Client: The target is the lactose/cellobiose-specific IIB subunit of an Anaerococcus PTS system: MKILVLCANGIATSILMKEVIKKAFEELNYKGELEIDHGSIKDRSPIDEDVDLIFCAKNFEDNFEKEIESGIKVIGLQNILSTDEAKEKIIEHSLNK

The starting antibody Fv, numbered sequentially along each chain (HC and LC), is: VH: EVQLVESGGGLVQPGGSLRLSCAASGLTLSKHSLRWVRQAPGKGLEWVSLIYKHGIIYYADSVKGRFIISRHNSKNILYLQMNSLRAEDTAVYFCARQGSRGGLAVWGQGTAVTVSA VL: DIQLTQSPSFLSASVGDRVTITCRASQGIYNYRAWYQQKPGRAPKLLIYAGSNLQSGVPSRFSGSGSGTVFTLTISSLQPEDFATYYCQQEYTHSATFGQGTKLEIK

Consultant: Every structure and binding outcome here is computed, not measured.

Client: Would arginine in place of HC Ser100 hurt binding?

Consultant: Yes, predicted binding falls sharply. This CDR-H3 serine grazes target Ile47, Asp48 and Glu49. Arginine looks suited to those acids, yet the candidate has no reliable pose, and the contacts don't say why.

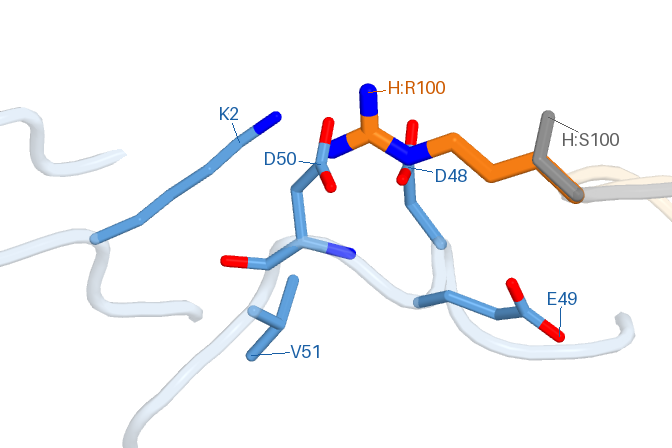
Arginine in place of HC Ser100, overlaid on the earlier pose near target Asp48, Glu49 and Asp50, with old side chain gray, new orange and target blue. Each close-up shows one of several predicted models, with close polar atoms joined by dashes; the text counts only contacts that most of the models share.

Client: Comment on tyrosine in place of HC Ser33 with leucine in place of HC Arg101.

Consultant: The pair strongly disfavours predicted binding. Ser33 in CDR-H1 hydrogen-bonds to target Glu49, while Arg101 brushes Pro46 and Asp48. No dependable pose remains, perhaps through crowding or lost positive charge.

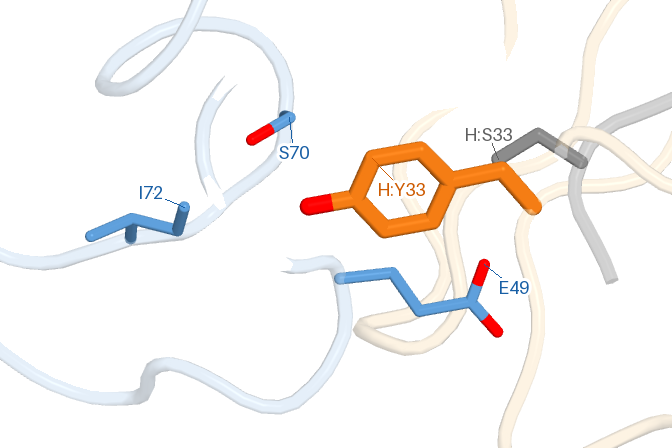
Tyrosine in place of HC Ser33, with target Glu49, Ser70 and Ile72.

Client: What is the effect of threonine in place of HC His54 and glycine in place of HC Tyr58?

Consultant: Essentially null in the prediction, so the incumbent stays. In CDR-H2, Thr54 packs against target Ser70, which histidine only skimmed. Gly58 gives up a hydrogen bond to target Glu69, and HC Ser33 loses its backbone bond to Glu49. Gains and losses may cancel.

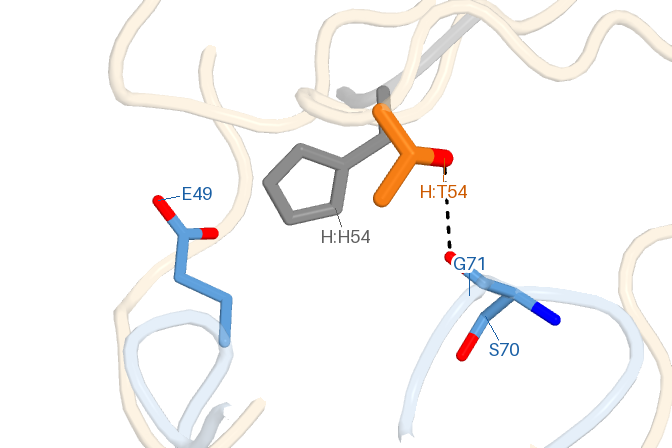
Threonine in place of HC His54, with target Glu49, Ser70 and Gly71.

Client: How would you describe the impact of isoleucine in place of LC Glu91?

Consultant: Most likely very negative, with no trustworthy pose predicted. This CDR-L3 glutamate bonds to target Lys66 through its backbone, which isoleucine also has, so that contact alone doesn't explain it.

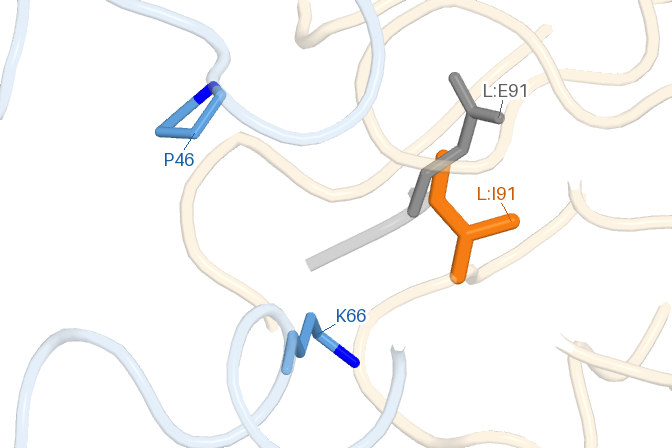
Isoleucine in place of LC Glu91, with target Pro46 and Lys66.

Client: Would arginine in place of both HC Gln98 and HC Ser100, aspartate in place of LC Tyr30 and glycine in place of LC Ala96 weaken the grip?

Consultant: No, they are predicted to improve it, and this candidate becomes the incumbent. Gln98 only grazed target Glu49; Arg98 packs against it and hydrogen-bonds to the Ile47 backbone. Arg100 makes a salt bridge with target Asp48 and a backbone bond with Glu49, despite lying near positive Lys2. Asp30 loses tyrosine's packing on target Arg44, and position 96 still makes no lasting contact.

Elsewhere, HC Lys53 switches its salt bridge from target Asp50 to Asp52, and HC Tyr58 loses its bond to Glu69. Positive charge plausibly suits this acidic loop, but Arg100 failed alone, and no single substitution can take the credit.

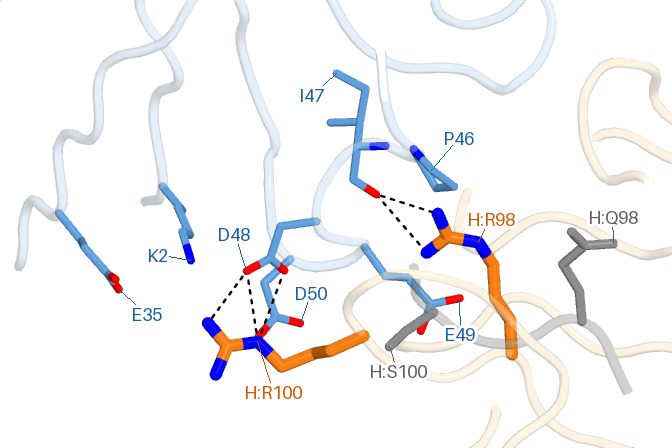
Arginine in place of HC Gln98 and Ser100, with target Lys2, Ile47, Asp48 and Glu49.

Client: Comment on asparagine in place of HC Ser33 with alanine in place of HC Gly102.

Consultant: They disfavour modelled binding. Ala102 packs closer to target Pro46, and LC Tyr32 gains contact with Lys66, but Asn33 loses serine's packing and backbone bond to target Glu49. That loss may outweigh the gains.

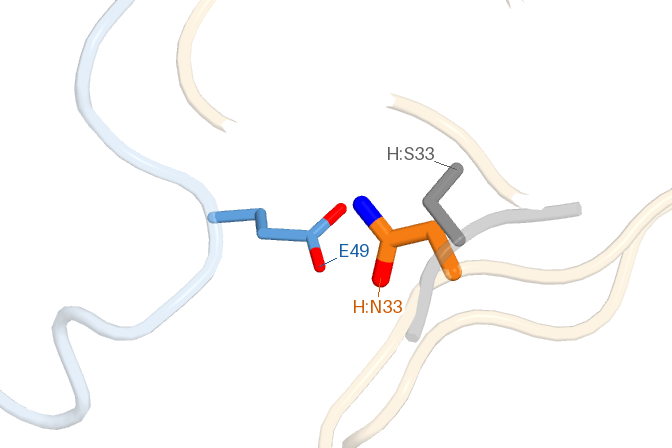
Asparagine in place of HC Ser33, with target Glu49.

Client: Is the effect of aspartate in place of HC Ile56 positive, negative or null?

Consultant: Strongly negative, as predicted, leaving no credible pose. Isoleucine rests against target Ser70. Aspartate probably sacrifices that packing while bringing negative charge near target Glu69.

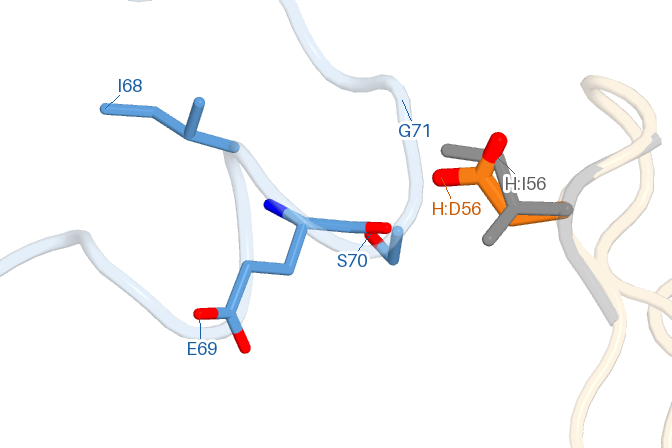
Aspartate in place of HC Ile56, overlaid on the earlier pose near target Glu69 and Ser70.

Client: How about glutamate in place of HC Tyr52 with asparagine in place of LC Tyr92?

Consultant: The expected impact is severely negative. Tyr52 packs against target Ser70, and Tyr92 lightly touches Lys66. Without these rings the model finds no settled pose, though either change could be responsible.

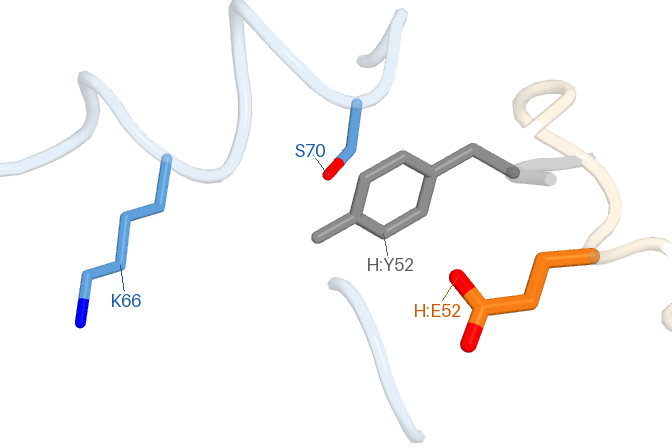
Glutamate in place of HC Tyr52, with target Lys66 and Ser70.

Client: Would proline in place of LC Tyr92 hurt?

Consultant: Yes, predicted binding drops steeply, with no reliable pose. Tyrosine's faint contact with target Lys66 hardly explains that; it may instead support the shape of CDR-L3.

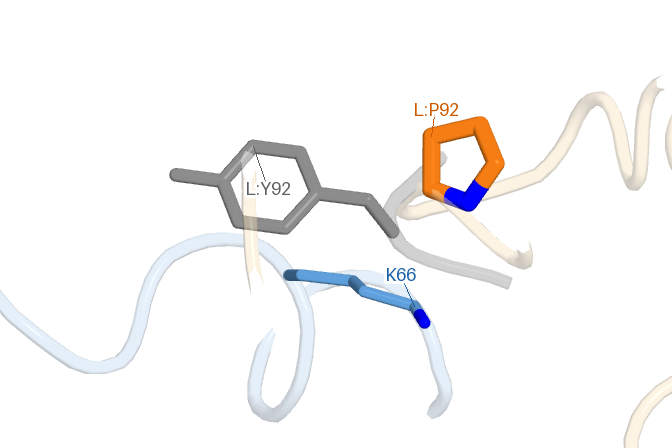
Proline in place of LC Tyr92, overlaid on the earlier pose near target Lys66.

Client: Comment on phenylalanine in place of HC Tyr58 with tyrosine in place of HC Arg100.

Consultant: They favour predicted binding, and both carry forward. Phe58 skims target Glu69, as tyrosine did. Tyr100 trades the salt bridge for hydrogen bonds to target Lys2, Asp48 and Asp50, packs against both aspartates and keeps the backbone bond to Glu49. A neutral, polar ring may suit these mixed charges, though its effect isn't isolated. HC His32 also gains packing on target Glu49, and LC Asp30 engages Asp43 and the Arg44 backbone.

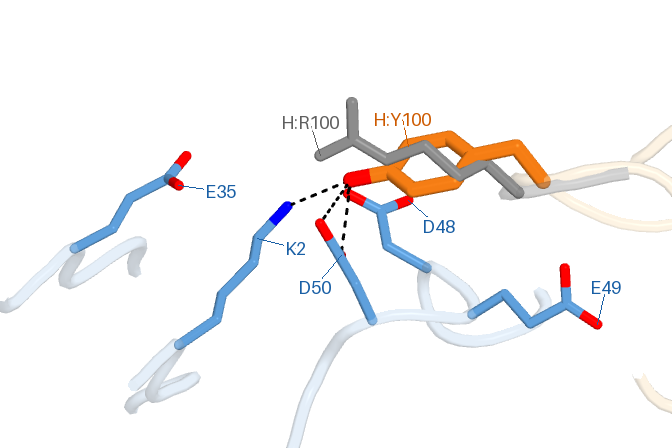
Tyrosine in place of HC Arg100, with target Lys2, Asp48, Glu49 and Asp50.

Client: On HC, what is the effect of arginine in place of Lys31, leucine in place of Phe58, proline in place of Arg101 and arginine in place of Gly102?

Consultant: Negative, by prediction. Arg102 packs against target Pro46 and bonds to the Ile47 backbone, but Pro101 forfeits a salt bridge to Asp48, a possible cause. Leu58 loses touch with target Glu69, and position 31 stays marginal. The pose shifts, moving hydrogen bonds of HC His32 and Ser33 from target Glu49 to Asp50.

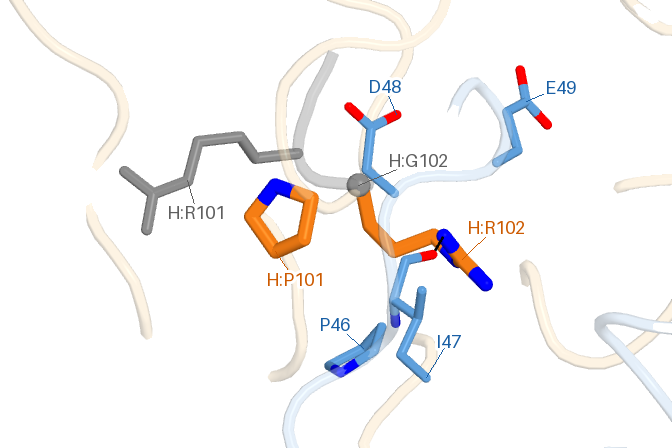
Arginine in place of HC Gly102 and proline in place of HC Arg101, with target Pro46, Ile47 and Asp48.

Client: Describe the impact of tryptophan in place of HC Tyr52 with glutamate in place of LC Tyr92.

Consultant: Most likely very negative, as no convincing pose is predicted. Tryptophan may fit poorly against target Ser70, but losing Tyr92 beside Lys66 could suffice.

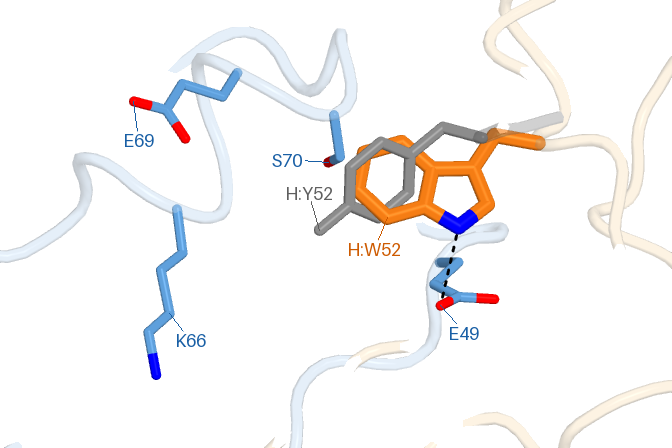
Tryptophan in place of HC Tyr52, with target Lys66, Glu69 and Ser70.

Client: Would aspartate in place of HC Ser33, proline in place of HC Gly99, tyrosine in place of HC Arg101 and arginine in place of LC Tyr92 hurt?

Consultant: Yes, modelled binding suffers badly, and the pose becomes uncertain. Ser33 and Gly99 adjoin target Glu49, which might repel aspartate. Arg101's salt bridge to target Asp48 goes, as does Tyr92. The causes can't be separated.

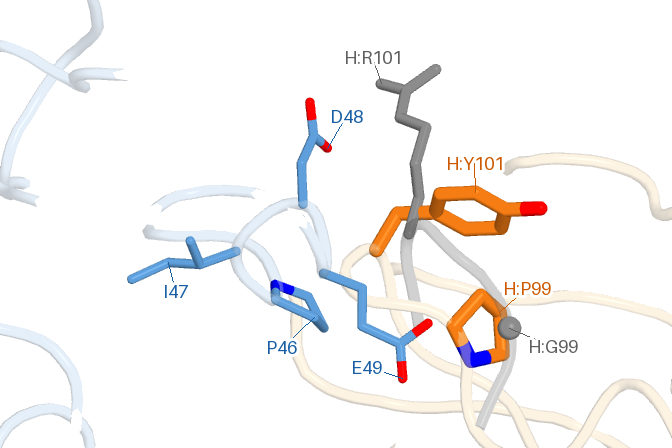
Tyrosine in place of HC Arg101 and proline in place of HC Gly99, overlaid on the earlier pose near target Asp48 and Glu49.

Client: Comment on glutamine in place of LC Thr93.

Consultant: It greatly favours predicted binding, giving a new incumbent. Both side chains merely graze target Lys66. Further away, HC His32 and the Ser33 backbone switch hydrogen bonds from target Glu49 to Asp50. That switch also appeared in the weaker Pro101 candidate, so the contacts leave this gain unexplained.

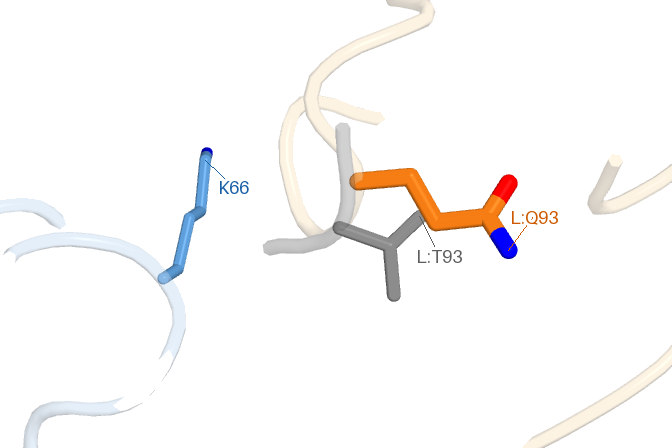
Glutamine in place of LC Thr93, with target Lys66.

Client: What is the effect of alanine in place of HC Tyr52, phenylalanine in place of HC Ile56, tyrosine in place of LC Asp30 and tryptophan in place of LC Tyr32?

Consultant: Strongly negative in the model, with no dependable pose. Tyr52 and Ile56 pack against target Ser70, Asp30 now forms a salt bridge with Arg44, and Tyr32 lies against Ser45 and Pro46. Disturbing both patches may be too much.

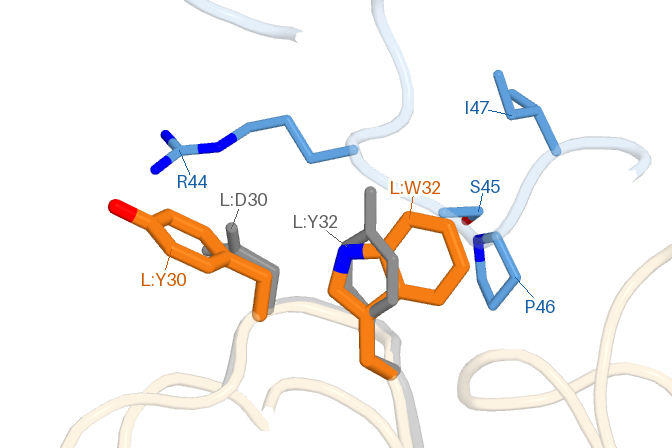
Tryptophan in place of LC Tyr32 and tyrosine in place of LC Asp30, overlaid on the earlier pose near target Arg44, Ser45 and Pro46.

Client: How would you describe glycine in place of LC Asp30?

Consultant: Its predicted impact is very negative. This CDR-L1 position loses its packing and salt bridge with target Arg44, suggesting the side chain matters. HC His32 and Ser33 also revert from target Asp50 to Glu49.

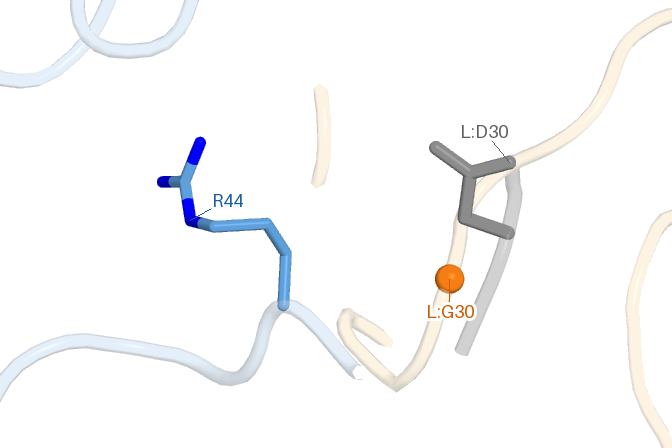
Glycine in place of LC Asp30, with target Arg44.

Client: Would tyrosine in place of HC Arg35, glutamate in place of HC Tyr100, isoleucine in place of HC Arg101 and leucine in place of LC Asn31 hurt?

Consultant: Yes, expected binding plunges, with no credible pose. Arg35 forms a salt bridge with target Glu49, Tyr100 packs against Asp48, and Arg101 skims Pro46. Removing arginines and adding glutamate probably repels this acidic loop. Leucine also lacks the polar side chain of Asn31, which bonds to the target's Asp43 backbone.

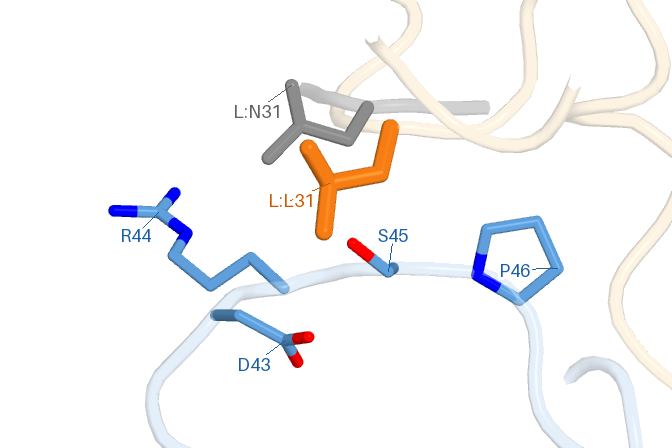
Leucine in place of LC Asn31, overlaid on the earlier pose near target Asp43, Arg44 and Ser45.

Client: Which design comes out best?

Consultant: The candidate that added LC Gln93, which also carries HC Phe58, Arg98 and Tyr100 and LC Asp30 and Gly96. It has a confident modelled interface and is predicted to bind far better than the start: VH: EVQLVESGGGLVQPGGSLRLSCAASGLTLSKHSLRWVRQAPGKGLEWVSLIYKHGIIFYADSVKGRFIISRHNSKNILYLQMNSLRAEDTAVYFCARRGYRGGLAVWGQGTAVTVSA VL: DIQLTQSPSFLSASVGDRVTITCRASQGIDNYRAWYQQKPGRAPKLLIYAGSNLQSGVPSRFSGSGSGTVFTLTISSLQPEDFATYYCQQEYQHSGTFGQGTKLEIK

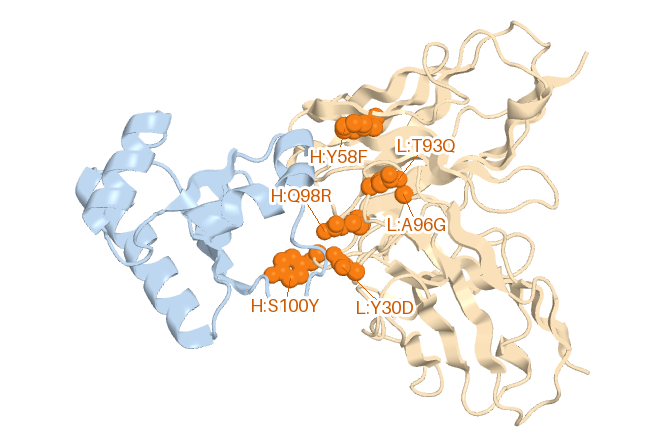
The final complex, with target pale blue, binder pale orange and changed side chains as orange spheres.

Client: What does this target want from a binder?

Consultant: Along its acidic Asp48–Asp52 loop, the predictions favour positive charges at HC Arg35, Lys53 and Arg98, hydrogen bonding from HC His32 and small Ser33, and a polar ring at HC Tyr100. Target Asp43–Pro46 suits acidic LC Asp30, polar Asn31 and aromatic Tyr32. Around target Lys66–Ser70, the predictions favour packing from HC Tyr52 and Ile56, hydrogen bonds from LC Glu91 and His94, and glutamine at LC position 93.

They argue against aspartate at HC position 56, isoleucine at LC position 91 and glycine at LC position 30. Every candidate replacing LC Tyr92, or HC Ser33, Tyr52 or Arg101, also fares worse, though mostly with other substitutions alongside, so even lightly touching residues deserve caution.